# Substitutions in a minibinder against an NAD(P)H-binding protein

A lone tyrosine, in a loop just beyond a largely hydrophobic helix, marked this site on an NAD(P)H-binding protein from Bacilli. The binder was a helical miniprotein of 74 residues.

Target sequence: MNITIFGANGGIGQFVTKLAIDKGHNVTAVLRPNSKMIEKMRMDVIYAELNQQDQISKAIENADVIINAIGPSLDMSRKLKGTPIADGLQNIISAMNKQKRKRLIIIGTPTLTSKEDKSHITTILPKVMAKILYPNAYREMKKMENIIYASNIDWTVVRFINPNLKTNGNGYDYVFGDKNGKLSISRFNIANFIVEESMQDKFIKRMPIVFNK

Starting binder sequence: MSEEVRRAARELLEYLEENSPAGARQFRRLLRRLARDDDFASLTAATQISILEVFADIFAQPDGSEAIAQAFAF

Folding the sequences together gives this model.
């Protein structure tokens, strides 16, 4: 498949990129100007900031699936800031609409709320944490939520809590926010879930919360 | 908050005051915010206490802001 990955060198994005290549997909990695991949890999690279609409359009022109692995930075500043991550998501969706691309996989936390969510520690703790400790990230996620629900595309939001480098060896599981899950996941398991979803389209217009088994 | 939750909050705050005065200040601010938070109020007392314990553990850490960022970041 032709897969375009925004944030391809980020904490989650680097695992998604490597796995997609290892599975034999044609990857287009979108990187910020003056950034570099940690590993040299067989892929196409496009340099773009999230406000460069022409470069975004070029990056997705042959994509079967678009993956947005860009999330807001967590900082505790209470100064009002813009929402460049949510604005970037809107720019990606706008380019998709112009080119009639439909499939988008987005990463998030349970702060990005699903209509299927019920009150559990896995759906409430991340939201309360962000609201109180990370107000800029909270605003980004809520704006992304509004953008996603207003769109007409085939989106999936892969949500997780406490992404880390540990492995438990037992794989991953998921809930839709309707049941309680677990509070951690390895970045490797996140990447496996995302790359499998790229091929299977199981969770169109749903927001699974993924966790280590 | 129920009395059970208030008692747990007092115990966690006392622990933080002895071990991390800066963490204790953050925890007090948290408690004031949670008292008005409808999402938190929707939970059982046991789940509320579990959440308070998570925050107390985070605020007790010497590099808490970086550890917090990793716990809830991409």
């Amino acid at each position: 498949m032709n897969i375009t990955i925004f944030g391809a060198n980020g904490g989650i994005g680097q695992f998604v990129t490597k796995l997609a290549i290892d599975k034999g997909h044609n990857v287009t990695a979108v990187l910020r100007p003056n950034s570099k991949m940690i590993e040299k890999m067989r892929m196409d690279v496009i340099y773009a900031e999230l406000n460069q609409q022409d470069q975004i359009s070029k990056a997705i022109e042959n994509a079967d699936v678009i993956i947005n692995a860009i999330g807001p930075s967590l900082d505790m500043s209470r100064k009002l800031k813009g929402t460049p991550i949510a604005d970037g998501l809107q720019n990606i969706i706008s380019a998709m609409n112009k080119q009639k691309r439909k499939r988008l996989i987005i990463i998030g936390t349970p702060t990005l709320t699903s209509k299927e969510d019920k009150s559990h520690i896995t759906t409430i703790l991340p939201k309360v944490m962000a609201k109180i400790l990370y107000p800029n990230a909270y605003r980004e996620m809520k704006k992304m939520e509004n953008i996603i629900y207003a769109s007409n595309i085939d989106w999936t939001v892969v949500r997780f809590i406490n992404p880390n480098l540990k492995t438990n060896g037992n794989g991953y599981d998921y809930v839709f926010g309707d049941k309680n899950g677990k509070l951690s996941i390895s970045r490797f398991n996140i990447a496996n879930f995302i790359v499998e979803e790229s091929m299977q389209d199981k969770f169109i217009k749903r927001m699974p919360i993924v966790f280590n088994k | 908050m129920s009395e059970e939750v208030r008692r747990a909050a007092r115990e966690l705050l006392e622990y933080l005051e002895e071990n991390s005065p800066a963490g204790a200040r953050q925890f007090r601010r948290l408690l004031r915010r949670l008292a008005r938070d409808d999402d938190f109020a929707s939970l059982t007392a046991a789940t509320q206490i579990s959440i308070l314990e998570v925050f107390a553990d985070i605020f007790a850490q010497p590099d808490g802001s970086e550890a917090i960022a990793q716990a809830f970041a991409f």

Nothing was measured at the bench: all structures and binding effects were a model's predictions. Each design was compared with the baseline, meaning the best design up to that point, and every substitution was made in the binder.

1. A71P, in helix 5, was predicted to be neutral. Alanine had only grazed target N162 and P163, and proline found no lasting partner. Binder A69 lost its backbone hydrogen bond to target Y134 and binder F72 left target I161, at no evident cost. The starting design remained the baseline.

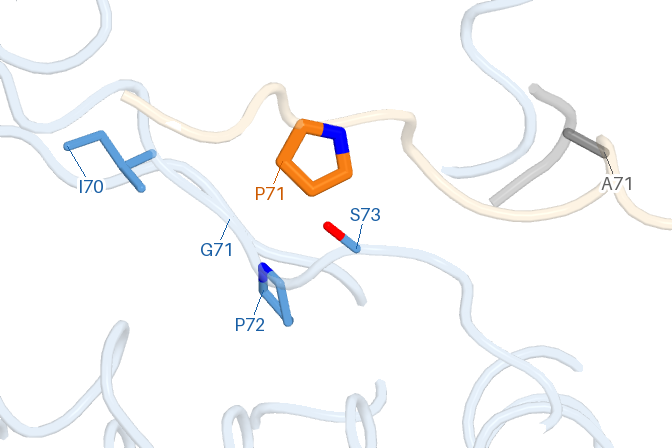
A71P near target I70, G71, P72 and S73, with the old binder laid onto the new pose (old side chain gray, new one orange, target residues blue). Here and below, any dashes link polar atoms that lie close in one sampled model; only those that persist from model to model count as bonds in the text.

2. R33I in helix 2 and F55Y in helix 4 were together predicted to impair binding, and were dropped. R33 had rested on target I132, near the like charge of R78, while F55 had covered target V128, M129 and L133. The new design could not be placed reliably. A hydroxyl may have suited that nonpolar patch poorly, but either substitution could have been responsible.

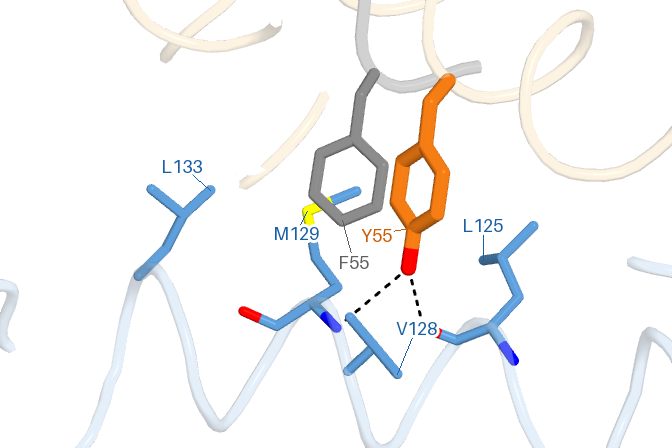
F55Y with target L125, V128, M129 and L133.

3. With F40I in helix 3 and A71G in helix 5, the modelled interface deteriorated, and the baseline stood. F40 had only brushed target I124, as A71 had target N162 and P163, and the new binding geometry was uncertain. Such light contacts explained little; altered internal packing or a helix loosened by glycine were both possible causes.

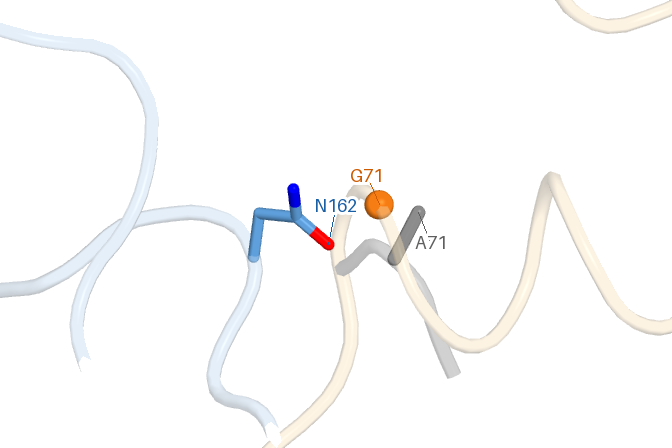
A71G beside target N162.

4. F74Q, at the C terminus, was predicted to be deleterious and was not kept. The phenylalanine had occupied a pocket lined by target G71, P72, I107, G108, T109, M141 and F160. With glutamine, no dependable arrangement of the complex emerged. A flexible, polar amide was probably a poor replacement for a broad ring in this largely nonpolar hollow.

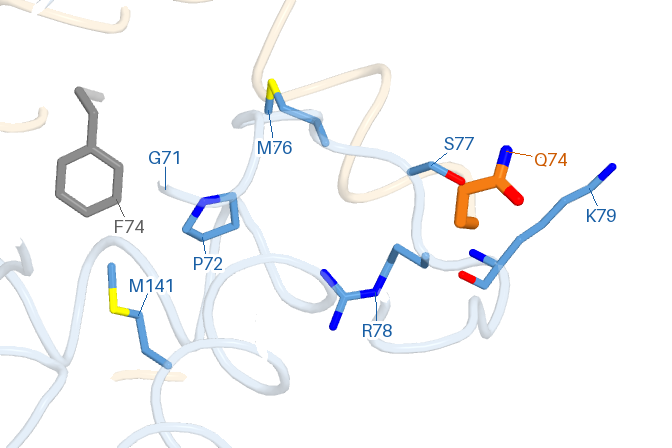
F74Q, laid onto the earlier design's pose, with target G71, P72, M76, R78 and M141.

5. R29Q, in helix 2, left the modelled interface about as good as before. Neither arginine nor glutamine held a persistent contact with the target, which probably explained why removing the charge mattered little. R29 stayed.

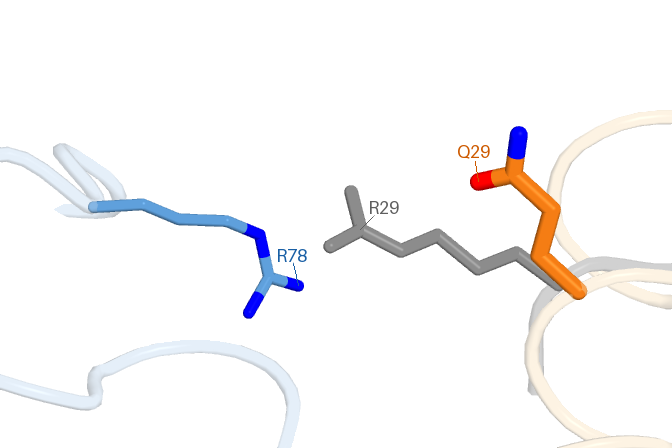
R29Q near target R78.

6. A71F, in helix 5, was predicted to improve binding and entered the baseline. Where alanine had hardly reached the target, phenylalanine lay against target M129, I161 and N162, and its backbone hydrogen-bonded to that of N162. Binder F72 exchanged target I161 for T109, P126 and A130, while binder F55 lost target V128 and L133. Covering more nonpolar surface around helix 5 apparently outweighed those losses.

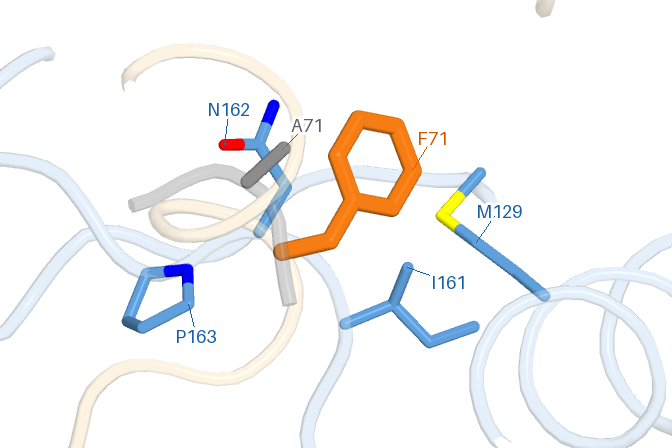
A71F with target M129, I161, N162 and P163.

7. D37Y, in a loop, combined with I68W, in helix 5, was predicted to be strongly deleterious. Y37 touched target V128, but the salt bridges from binder D37 and D39 to target K131 both disappeared. I68 had spanned target M129, L133 and Y134, whereas tryptophan retained only M129. Lost charge pairing, excess bulk or both could have done the damage, and neither substitution was kept.

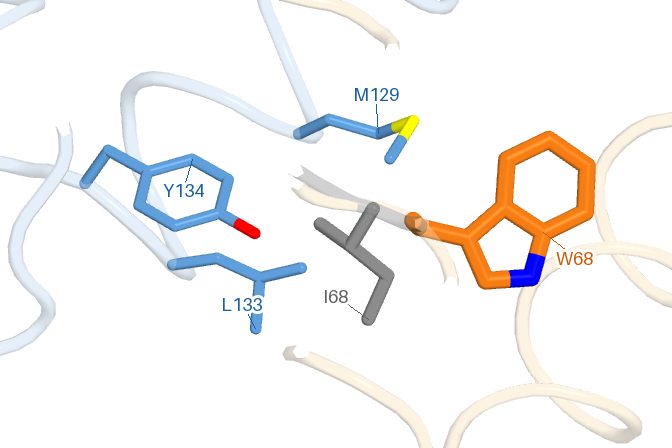
I68W with target M129, L133 and Y134.

8. With T47E, in helix 4, the modelled interface improved, giving a new baseline. Glutamate leaned on target I121 just as threonine had, while binder I51, F55 and F72 lost contact with target I121, L125 and T109, respectively. No new salt bridge appeared, and the contacts did not account for the gain.

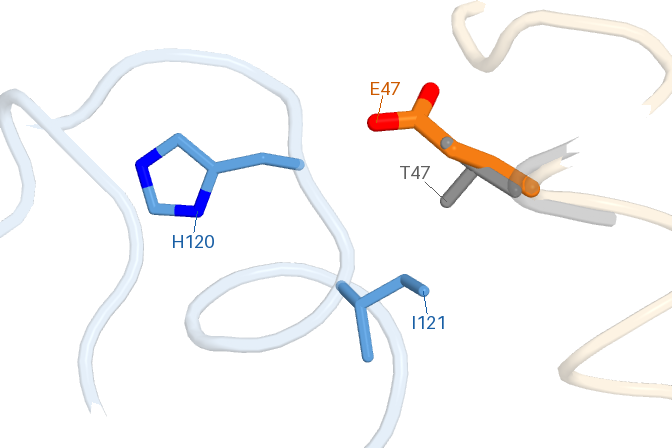
T47E beside target H120 and I121.

9. Q70A, in helix 5, made no appreciable difference to predicted binding, so Q70 remained. Glutamine had donated a hydrogen bond to the backbone of target P163; alanine merely skimmed N162 and P163, and binder F55 regained target L125. The bond may have been worth little, as is common when water can take over the role.

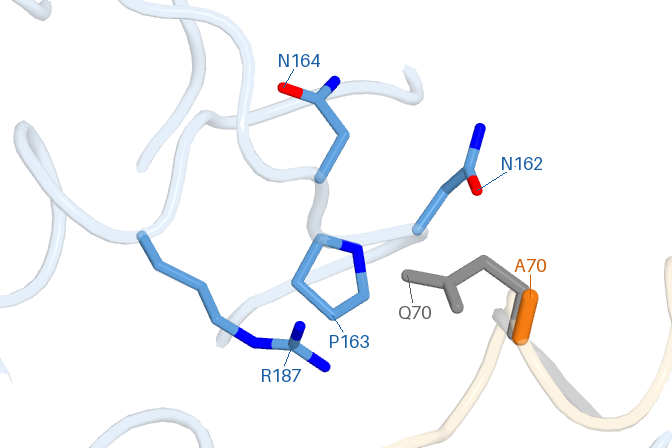
Q70A with target N162, P163, N164 and R187.

10. L43V, in the loop after helix 3, was predicted to be neutral and was not adopted. Valine met the same target residues as leucine: S119, H120 and I124. Contacts elsewhere shifted both ways, with binder I51 regaining target I121 and binder A73 losing a backbone hydrogen bond to target R187. Either aliphatic side chain seemed adequate.

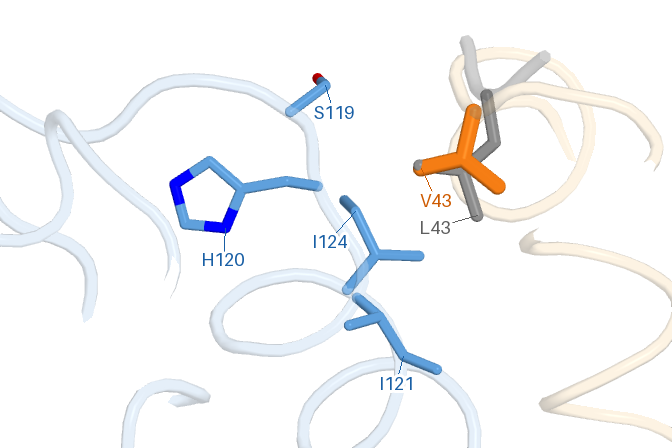
L43V with target S119, H120, I121 and I124.

11. I68S in helix 5 and F74Y at the C terminus were jointly predicted to be beneficial, and both were carried forward. Serine gave up isoleucine's contacts with target M129 and L133 but hydrogen-bonded to target Y134. Binder Y74 stayed in the pocket, adding contacts with target I12 and A69 and a hydrogen bond to the backbone of target I107, while losing a backbone bond to target G11. Either new hydroxyl could have helped; this design alone could not separate them.

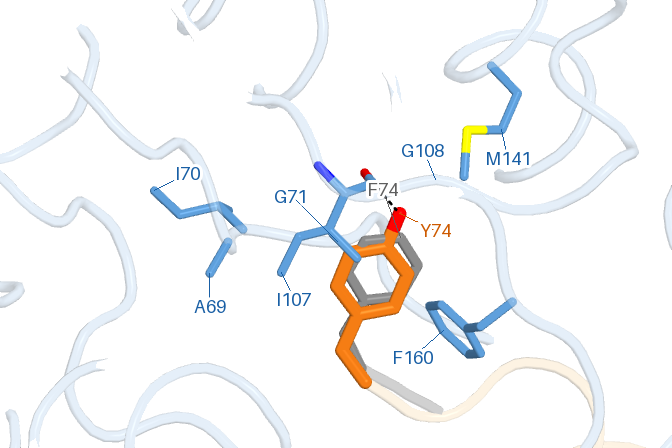
F74Y among target A69, I70, G71, I107, G108, M141 and F160.

12. S65V, in helix 5, improved the modelled interface and joined the baseline. Valine preserved the backbone hydrogen bond to target Y134 and also nestled against target M76 and L133, while binder A69 settled onto target L74 and Y134. A small hydrophobic side chain plausibly matched the neighboring methionine and leucine better than serine had.

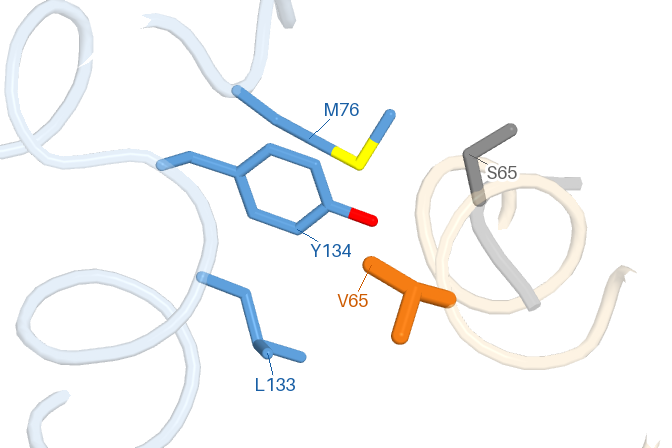
S65V with target M76, L133 and Y134.

13. A73K, in the terminal loop, was predicted neither to improve nor to impair binding. The backbone hydrogen bond to target R187 persisted, and lysine reached target L74. However, binder A69 lost that same leucine and binder F72 lost target I161, so the changes may have cancelled. Alanine was retained.

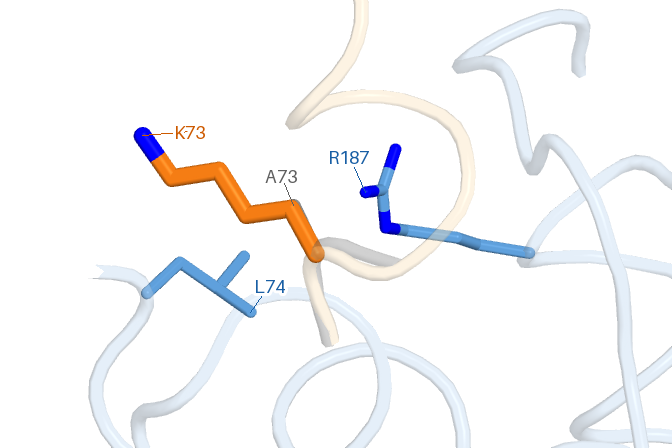
A73K with target L74 and R187.

14. After A69G, in helix 5, the modelled interface was no better or worse. Removing the methyl group ended the packing against target L74 and Y134 but spared the backbone hydrogen bond to Y134. That packing therefore seemed dispensable, and the baseline was unchanged.

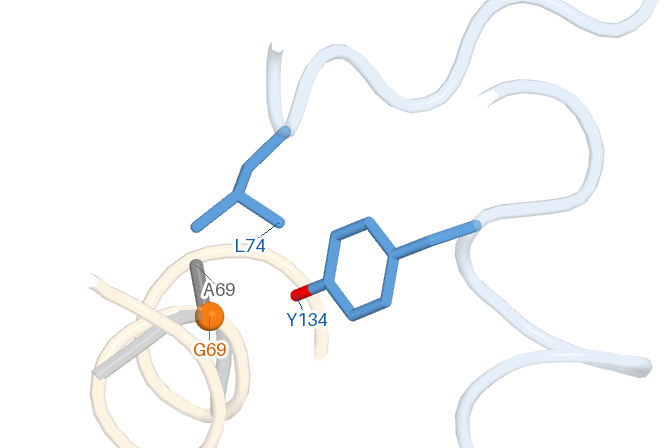
A69G beside target L74 and Y134.

15. Y74F, restoring the original terminal residue, was predicted to be neutral, and tyrosine stayed. Phenylalanine lacked the hydrogen bonds to target I107 and R187, but still sat among target I70, G71, P72, I107 and F160 and recovered the backbone bond to target G11. The ring thus appeared to matter more than its hydroxyl. This pointed to I68S as the likelier source of the gain in design 11, although V65 had been added since.

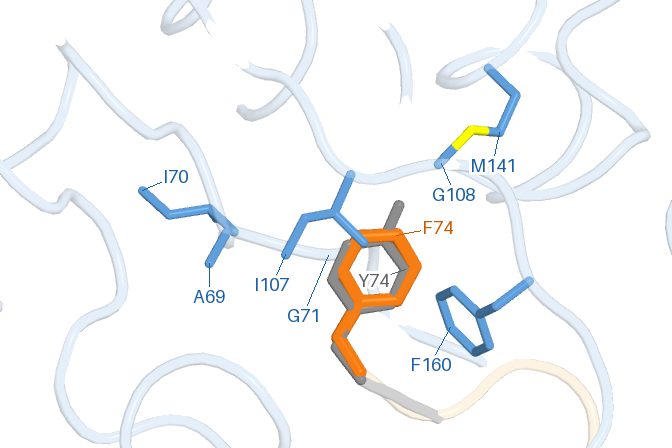
Y74F among target A69, I70, G71, I107, G108, M141 and F160.

16. F71L, in helix 5, left predicted binding essentially unchanged. Leucine reproduced phenylalanine's contacts with target M129, I161 and N162, including the backbone hydrogen bond. Hydrophobic bulk, aromatic or not, seemed sufficient here. The baseline kept F71.

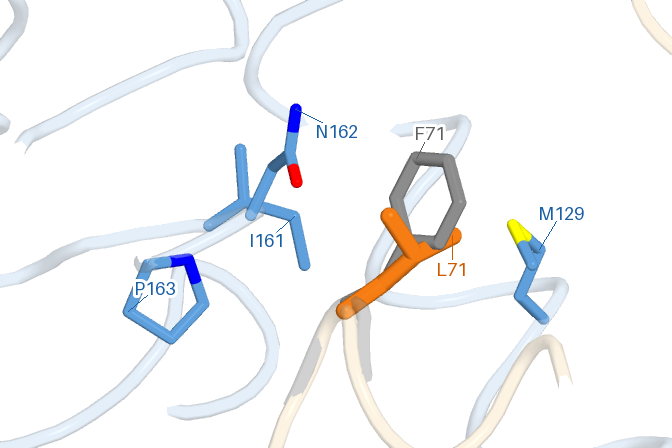
F71L with target M129, I161, N162 and P163.

17. With I51W, in helix 4, the modelled interface deteriorated sharply, and the design was discarded. Isoleucine had bridged target I121 and L125, but tryptophan touched only L125. Binder S42 lost its hydrogen bond to target S119, binder L43 parted from that serine, and binder V54 left target L125. The large indole probably wedged apart surfaces that had fitted closely.

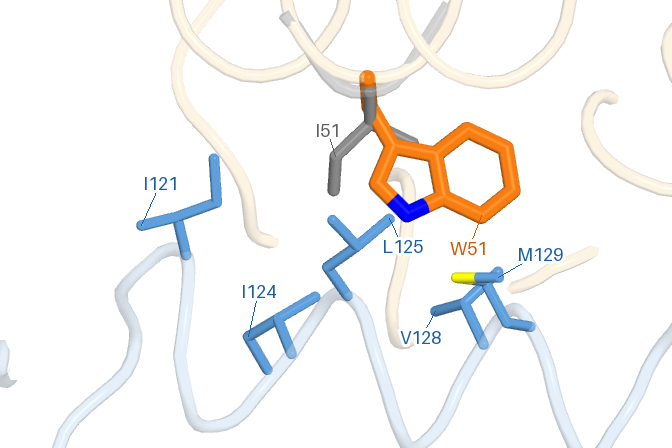
I51W with target I121, I124, L125, V128 and M129.

The best design overall was design 12, which carried T47E, S65V, I68S, A71F and F74Y and was predicted to bind far better than the starting design.

Final binder sequence: MSEEVRRAARELLEYLEENSPAGARQFRRLLRRLARDDDFASLTAAEQISILEVFADIFAQPDGVEASAQFFAY

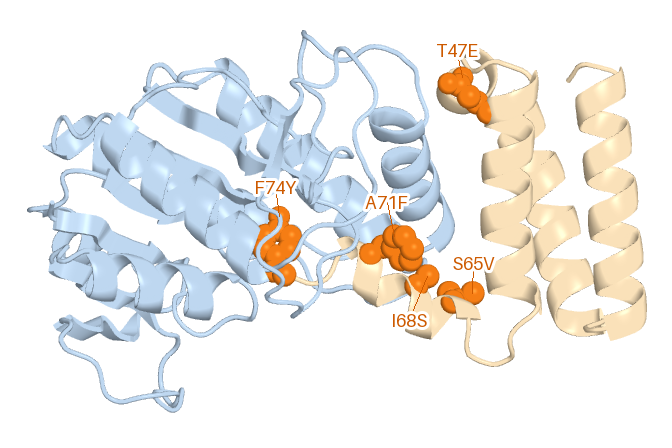
The final complex, with the target pale blue, the binder pale orange and the side chains that differ from the start as orange spheres.

The predictions favored a binder anchored through its last helix and tail. This meant phenylalanine or tyrosine at position 74 for the pocket around target I107 and F160, and phenylalanine or leucine at 71 against target M129 and I161. Valine suited position 65, beside target M76 and L133, and serine probably suited 68, as a hydrogen-bonding partner for target Y134.

Along the target's hydrophobic helix, the favored binder kept I51 and F55, carried E47 for reasons that stayed unclear, and paired D37 and D39 with target K131. Binder positions 29, 43, 69, 70 and 73 tolerated the alternatives tried. The predictions argued against glutamine at 74 and tryptophan at 51 and, less certainly because the substitutions came together, against added bulk at 68 or loss of the acid at 37.